The starting design is a nanobody of 115 residues, paired with a sensor histidine kinase from Xanthomonas, or possibly one domain of that protein. The model cannot place it on the target with confidence, so there is no reliable interface to inspect at the outset. Structures and outcomes throughout are computed, and experiments might show something different.

Target sequence: MRDRYRQIVALSRDCIKEIDLDGRITSVNLNGLVGLGASSADQVLARPWRELWPPEAAAMVGAAMAAAAKGATREFEASCVNLAGVRQTWQAVTSPLFDEQGKVEAILAVSKNVSDRRALEAAFHTLDSTLTAERAFSTNA

Starting nanobody: QVQLQESGGGLVQAGGSLRLSCAVSGITFRSAVMYWYRQAPGKQRELVAIILYYGFTLYADSAKGRFTISRDNTKNTVYLQMDNLKPEDTAVYYCNARYGDDEYWGQGTQVTVSS

A model of the two together, with the target as the first chain:
Amino acid sequence: MRDRYRQIVALSRDCIKEIDLDGRITSVNLNGLVGLGASSADQVLARPWRELWPPEAAAMVGAAMAAAAKGATREFEASCVNLAGVRQTWQAVTSPLFDEQGKVEAILAVSKNVSDRRALEAAFHTLDSTLTAERAFSTNA
Amino acid sequence: QVQLQESGGGLVQAGGSLRLSCAVSGITFRSAVMYWYRQAPGKQRELVAIILYYGFTLYADSAKGRFTISRDNTKNTVYLQMDNLKPEDTAVYYCNARYGDDEYWGQGTQVTVSS
Repeated sequence: MRDRYRQIVALSRDCIKEIDLDGRITSVNLNGLVGLGASSADQVLARPWRELWPPEAAAMVGAAMAAAAKGATREFEASCVNLAGVRQTWQAVTSPLFDEQGKVEAILAVSKNVSDRRALEAAFHTLDSTLTAERAFSTNA
Repeated sequence: QVQLQESGGGLVQAGGSLRLSCAVSGITFRSAVMYWYRQAPGKQRELVAIILYYGFTLYADSAKGRFTISRDNTKNTVYLQMDNLKPEDTAVYYCNARYGDDEYWGQGTQVTVSS
């Protein structure tokens, strides 16, 4: 069971992190480190997860962690600049991890990098807005 | 209009110290990730240090243990404290900000370390 879990986590293309109830990262999978732009796990382990996000996302990240600490699952999307200086947009799900007595002992954060999809959508929106402006300009002429 | 203004460069003897400053205007500074880069003559520009929103820091191997990056969000300023300077640290030092989708560069400040 634990070996299968470790294989699934290691092979996942998502960033998978465990976070303690103080909000500090206690584990991260390999693809999570790549997405964070970290060259080794020690750059992120024991650090507050909230500190990887800009202040405008901090309330959303804090609320997601607080909800998970109370047993609830949350989903949010936010952008940050990673440790390699690359701007990325992440779609994250936070879930409680329970001990054998059914009490929340940690938080699981699973994040999908949606940067490429969002960049493509933004480019399409810019093109569409340009075409709309050209039509309005032509109509008024 | 975004401006990054470096200061604090100059000539220093080997073993000495300098503190570089980069004052930032035109963006919400506390939401920017700040970088120091350097470029020696005839060499590629290289990363020195990074500081994230709340003070999380990363250093190039050449800077670890000698250089300290810090930020003061009330003054919109990032610093690079450089201790135990070596002639190999001679370079133009550049401040860089990444804010939203955009990247901004300062004009650079010269640091020269003599033997």

Residues are numbered sequentially along each chain, without an antibody numbering scheme. Each step changes the nanobody and compares the result with the working design, the best one so far.

## Step 1: Positions 31 and 56

S31R + F56Q comes out behind in the prediction. The changes put a long, positive side chain in CDR1 and replace an aromatic ring in CDR2 with a polar amide. Neither version has a dependable pose, so contacts cannot explain the loss, and the starting sequence remains the working design.

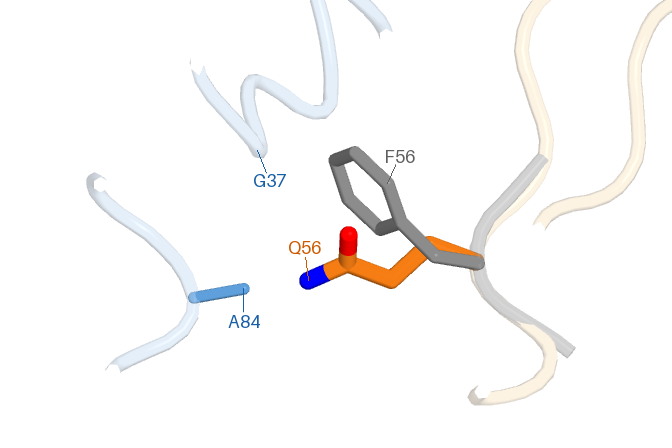
F56Q near target G37 and A84, with the old binder laid onto the new pose, the old side chain in gray, the new one in orange and target residues in blue. In every panel, a dashed line is a polar contact in that particular model; the text goes by what most predictions agree on, which may be fewer bonds.

## Step 2: Positions 50 and 101

I50F + D101E is predicted to impair binding. CDR2 receives a bulkier hydrophobic residue, while the acidic side chain in CDR3 grows by one carbon. The nanobody's placement stays uncertain, leaving no structural explanation, and both changes are dropped.

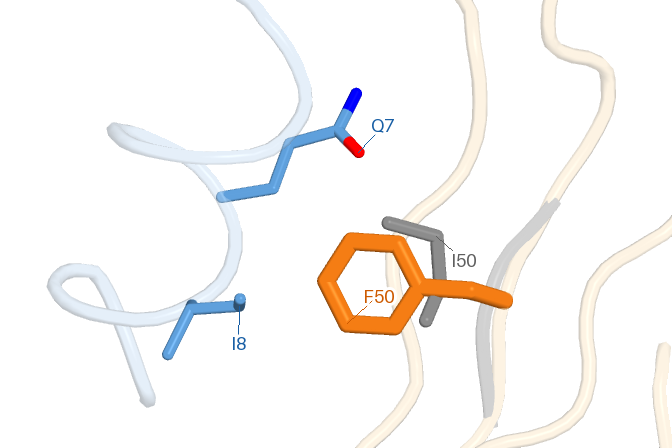
I50F with target Q7 and I8, the old binder laid onto the new pose.

## Step 3: Positions 50 and 101 again

I50T + D101W leaves predicted binding essentially unchanged. Position 50 becomes smaller and more polar, and position 101 trades its charge for a large ring system. Without a settled pose, the tie says little about what either position needs. Neither change is kept.

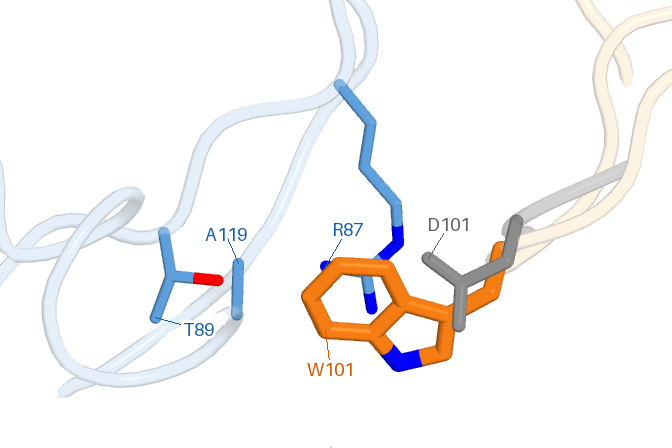
D101W with target R87, T89 and A119.

## Step 4: Position 58

L58N brings a large predicted gain, and the nanobody now adopts a well-defined pose. The new asparagine in CDR2 hydrogen-bonds to target Q43 and to the backbone of target L83, while also resting against L83.

Leucine and asparagine are similar in size, but only asparagine's side chain can donate and accept hydrogen bonds. That ability probably helps fix CDR2 in place. This variant becomes the working design.

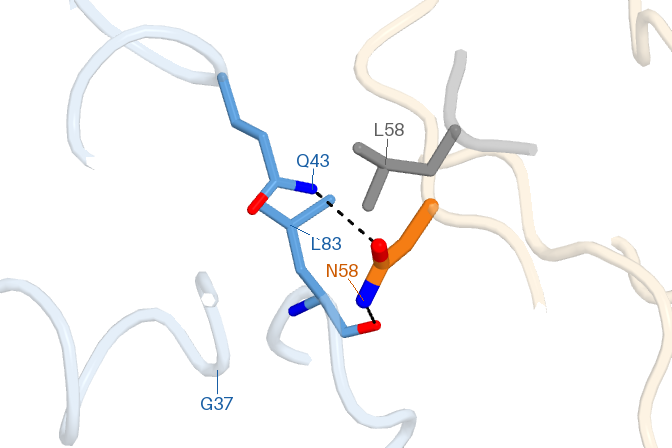
L58N with target G37, Q43 and L83.

## Step 5: Position 54

Y54H comes out far behind in the prediction. The tyrosine in CDR2 lies against target E51 and P55, both in helices, whereas histidine reaches only E51. A new contact between binder L52 and target V81 does not make up the difference.

Aromatic rings stack well on proline, and the smaller, more polar histidine ring probably cannot cover the same surface. Y54 stays.

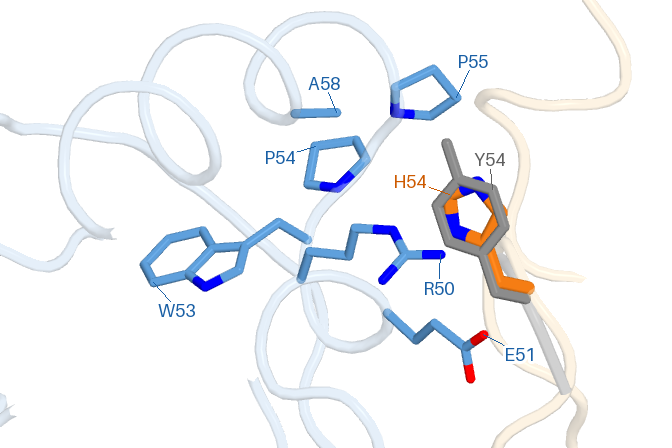
Y54H with target E51, P55 and their neighbors.

## Step 6: Positions 35 and 57

Y35F + T57A is predicted to improve binding. Each change removes a hydroxyl group, and the second also shortens the side chain. In CDR1, F35 meets target G85 just as the tyrosine did. In CDR2, A57 only grazes target Q43 and L83, as did the threonine.

These unchanged contacts do not explain the gain, and neither change can be credited alone. Both enter the working design.

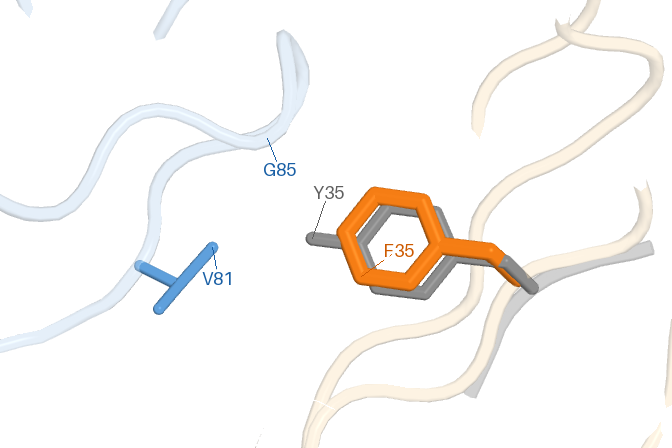
Y35F with target V81 and G85.

## Step 7: Positions 52 and 55

L52Y + G55Y gives a large predicted loss. In the working design, binder L52 nestles against target N82 and L83, and binder G55 just brushes target R47. With both tyrosines present, the pose becomes uncertain.

The added rings may crowd the interface, or CDR2 may need the backbone freedom of glycine. The pair cannot distinguish these possibilities and is discarded.

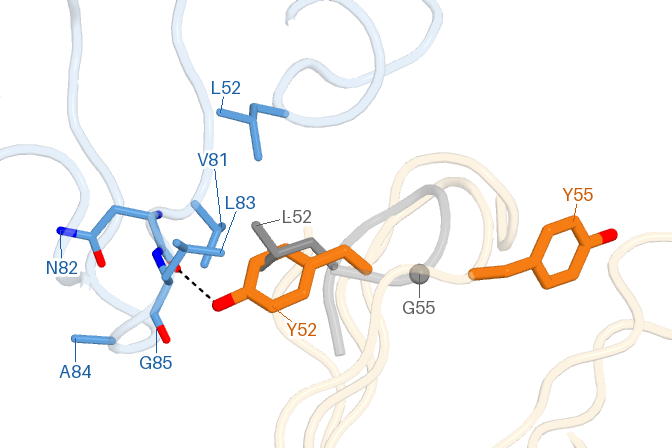
L52Y + G55Y with target L52 and the stretch from V81 to G85.

## Step 8: Position 100

G100F comes out level in the prediction. The glycine in CDR3 makes only glancing contact with target R87, while phenylalanine leans on target E56. A hydrophobic ring may have little to gain beside a charged side chain, and an added contact need not mean better predicted binding. The working design keeps G100.

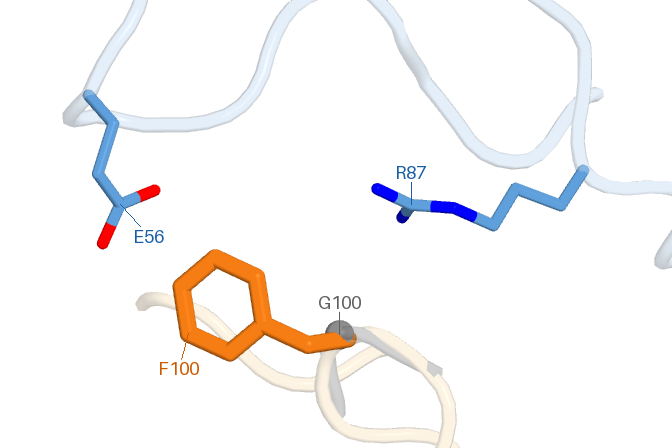
G100F with target E56 and R87.

## Step 9: Positions 31 and 54

S31G + Y54D is predicted to impair binding severely, and the pose is no longer reliable. Binder S31 hydrogen-bonds to target E56 in the working design, which a glycine cannot do through a side chain. Aspartate removes the ring that covers target E51 and P55 and could bring a negative charge near E51. Either change may contribute, and neither is kept.

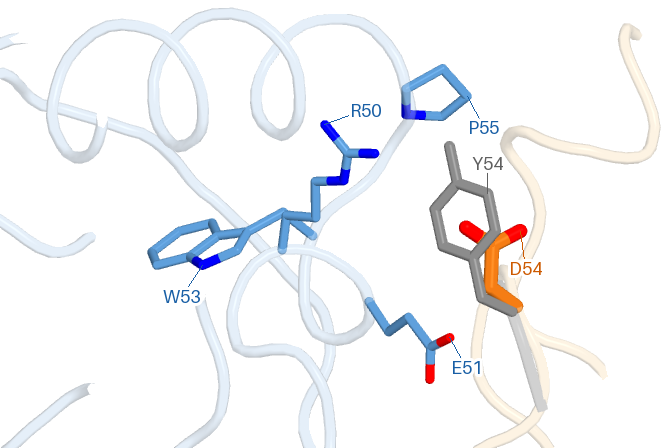
Y54D with target R50, E51, W53 and P55.

## Step 10: Positions 53 and 54

Y53F + Y54R falls far behind in the prediction, with no clear placement on the target. Binder Y53 normally lies along target L52, W53, P54 and P55 and hydrogen-bonds to the backbone of target V81. Phenylalanine retains the ring but lacks the hydroxyl that probably makes this bond.

Arginine at 54 might seem a good partner for target E51, but it gives up the ring against P55. Since changing Y54 alone is costly in step 5, the separate effect of Y53F is unknown. Both tyrosines stay.

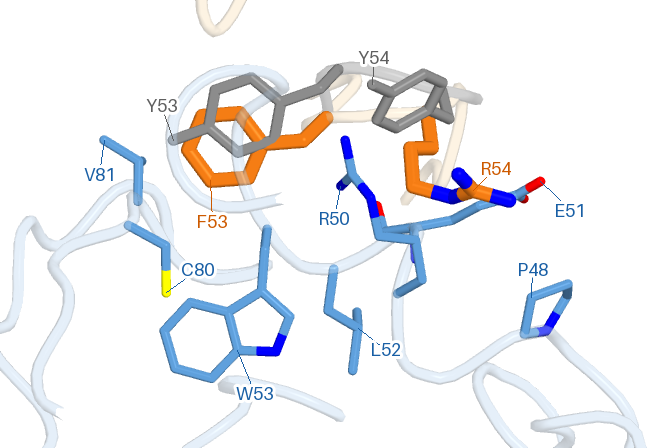
Y53F + Y54R laid onto the earlier design's pose, with target residues including E51, L52, W53 and V81.

## Step 11: Positions 31 and 53

S31Y + Y53K produces a large predicted loss and leaves the pose unresolved. Tyrosine at 31 is probably too long to reproduce serine's hydrogen bond to target E56. Lysine at 53 substitutes a flexible, charged chain for a ring that fits the largely nonpolar stretch from target L52 to P55. The two effects cannot be separated, and the working design stands.

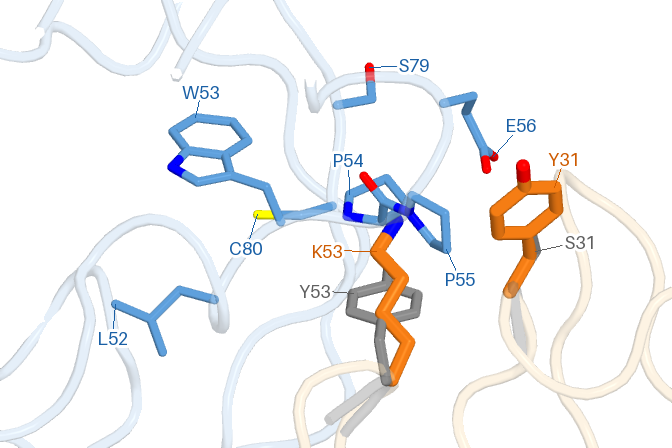
S31Y + Y53K laid onto the earlier design's pose, with target residues including W53, P54, P55 and E56.

## Step 12: Positions 54 and 58

Y54M + N58Q comes out far behind in the prediction. Glutamine keeps the asparagine's interactions with target Q43 and L83, and adds hydrogen bonds to the backbone of target G37 and to both the backbone and side chain of target S39. Methionine, however, touches target E51 without reaching P55, and binder Y53 also loses contact with that proline.

The pattern resembles Y54H and suggests that uncovering P55 outweighs the extra hydrogen bonds. N58Q is not tested alone, so its own effect remains open. Both changes are set aside.

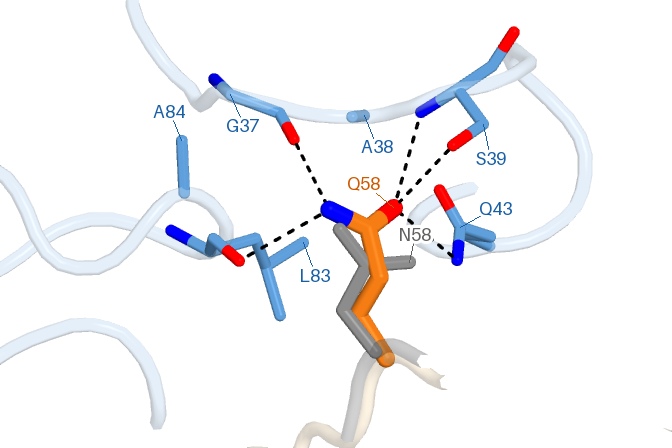
N58Q with target G37, S39, Q43, L83 and their neighbors.

## Step 13: Positions 54 and 56

Y54R + F56L is predicted to impair binding sharply, and the model can no longer settle on a pose. Binder F56 sits against target V44, R47, E51 and L52 in the working design, and leucine offers a smaller hydrophobic surface there. Arginine again removes the ring from position 54, which could account for the loss without any harm from F56L. The pair is dropped.

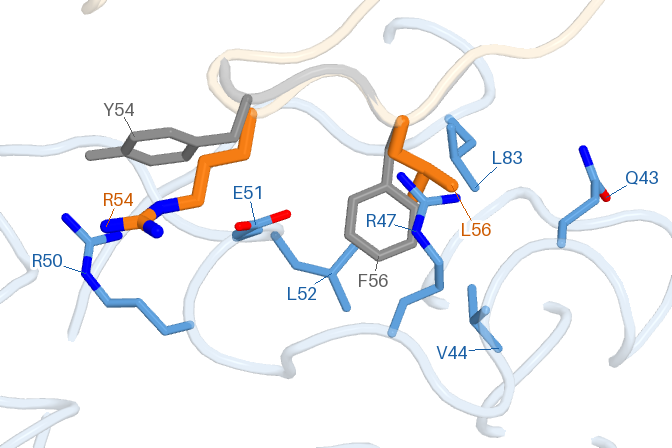
Y54R + F56L laid onto the earlier design's pose, with target residues including V44, R47, E51 and L52.

## Step 14: Positions 31 and 54 again

S31D + Y54L leads to a large predicted loss, with no trustworthy pose. Aspartate replaces the hydroxyl that bonds to target E56 with a charge that could repel it. Leucine is hydrophobic but lacks the flat face that tyrosine presents to target E51 and P55. Both explanations are plausible, and neither change is carried forward.

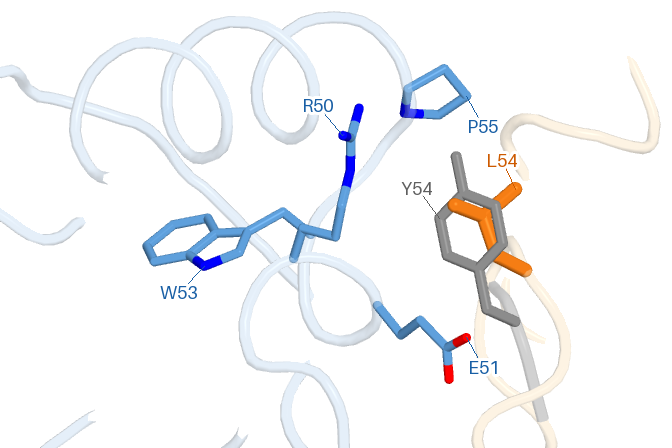
Y54L with target R50, E51, W53 and P55.

## Step 15: Positions 35 and 56

F35T + F56I comes out ahead in the prediction. Threonine gives up the contact with target G85 and finds no steady partner. Isoleucine keeps phenylalanine's contacts with target R47, E51 and L52, and exchanges V44 for L83.

CDR3 also engages more closely: binder R98 now lies against target V81 and G85, and the backbone of binder G100 hydrogen-bonds to target R87. Meanwhile, binder L52 leaves target N82, and binder N58 loses its bond to the backbone of target L83.

The smaller side chains may let the nanobody settle differently, with R98 taking over at G85, though neither change is isolated. Both join the working design.

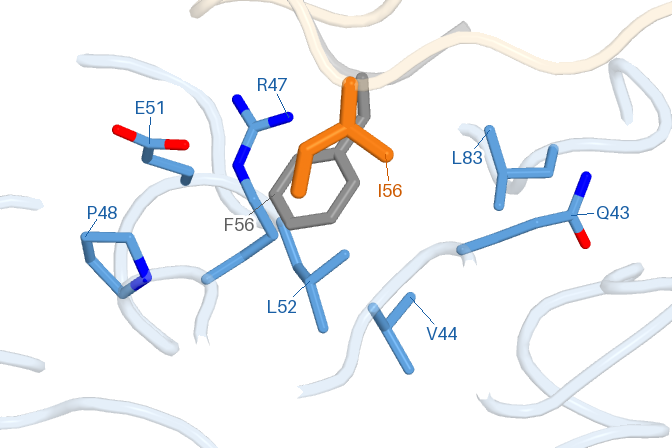
F56I with target V44, R47, E51, L52, L83 and their neighbors.

## Step 16: Positions 31 and 52

S31D + L52T is predicted to impair binding greatly. Where serine makes a hydrogen bond to target E56, aspartate sets one negative charge beside another. Where leucine presses on target L83, the shorter threonine only skims target E51, V81 and L83.

Binder N58 regains its bond to the backbone of L83, but charge repulsion and looser packing probably outweigh it. S31 and L52 are retained.

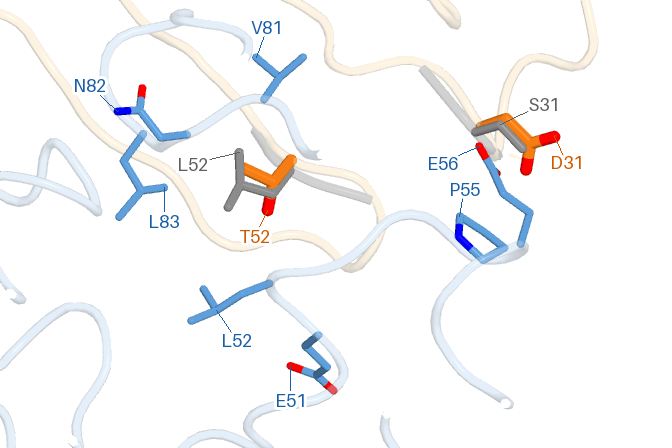
S31D + L52T with target residues including E51, E56, V81 and L83.

## Step 17: Positions 52 and 58

L52F + N58Y comes out far behind in the prediction, and the pose loses its definition. Binder L52 and N58 both rest on target L83 in the working design, with N58 also hydrogen-bonding to target Q43 and the backbone of target G37. The larger rings probably crowd L83, and tyrosine is unlikely to reproduce the amide's bonding geometry. Neither change is kept.

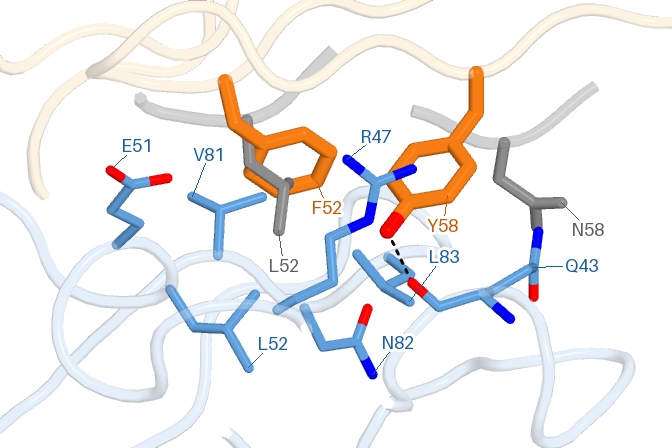
L52F + N58Y with target residues including Q43, V81, N82 and L83.

## What the target favors

The best design is the one from step 15, which carries Y35T + F56I + T57A + L58N relative to the start. It comes out far ahead of the starting nanobody in the prediction and has a confidently modelled interface.

Final nanobody: QVQLQESGGGLVQAGGSLRLSCAVSGITFRSAVMTWYRQAPGKQRELVAIILYYGIANYADSAKGRFTISRDNTKNTVYLQMDNLKPEDTAVYYCNARYGDDEYWGQGTQVTVSS

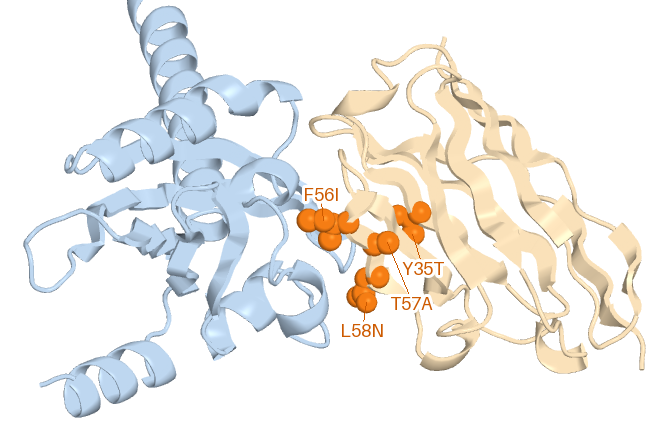
The whole final complex, with the target in pale blue, the binder in pale orange and the side chains that differ from the start as orange spheres.

The predictions favor an interface carried mainly by CDR2. The firmest evidence, from single changes, supports asparagine at binder position 58, bonding to target Q43 and the G37 backbone, and tyrosine at 54, covering target E51 and P55. Tyrosine also suits position 53, where it spans target L52 to P55 and bonds to the V81 backbone. Medium-sized aliphatic side chains at binder positions 50, 52 and 56 gather around target L83, although these positions are tested only in pairs.

The other loops complete the modelled interface. In CDR1, R30 meets target P55, V33 meets target V81, and the small hydroxyl side chain of S31 bonds to target E56. In CDR3, R98 lies along target V81 and G85 and bonds to the G85 backbone, while the G100 backbone and the negative charge of D101 engage target R87. Small residues are accepted at binder positions 35 and 57.

Above all, the predictions argue against replacing binder Y54, since every variant that does so falls far behind. On the weaker evidence of paired changes, they also disfavor a negative charge at position 31, a shorter polar residue at 52, lysine at 53, and bulky rings at 52, 55 or 58.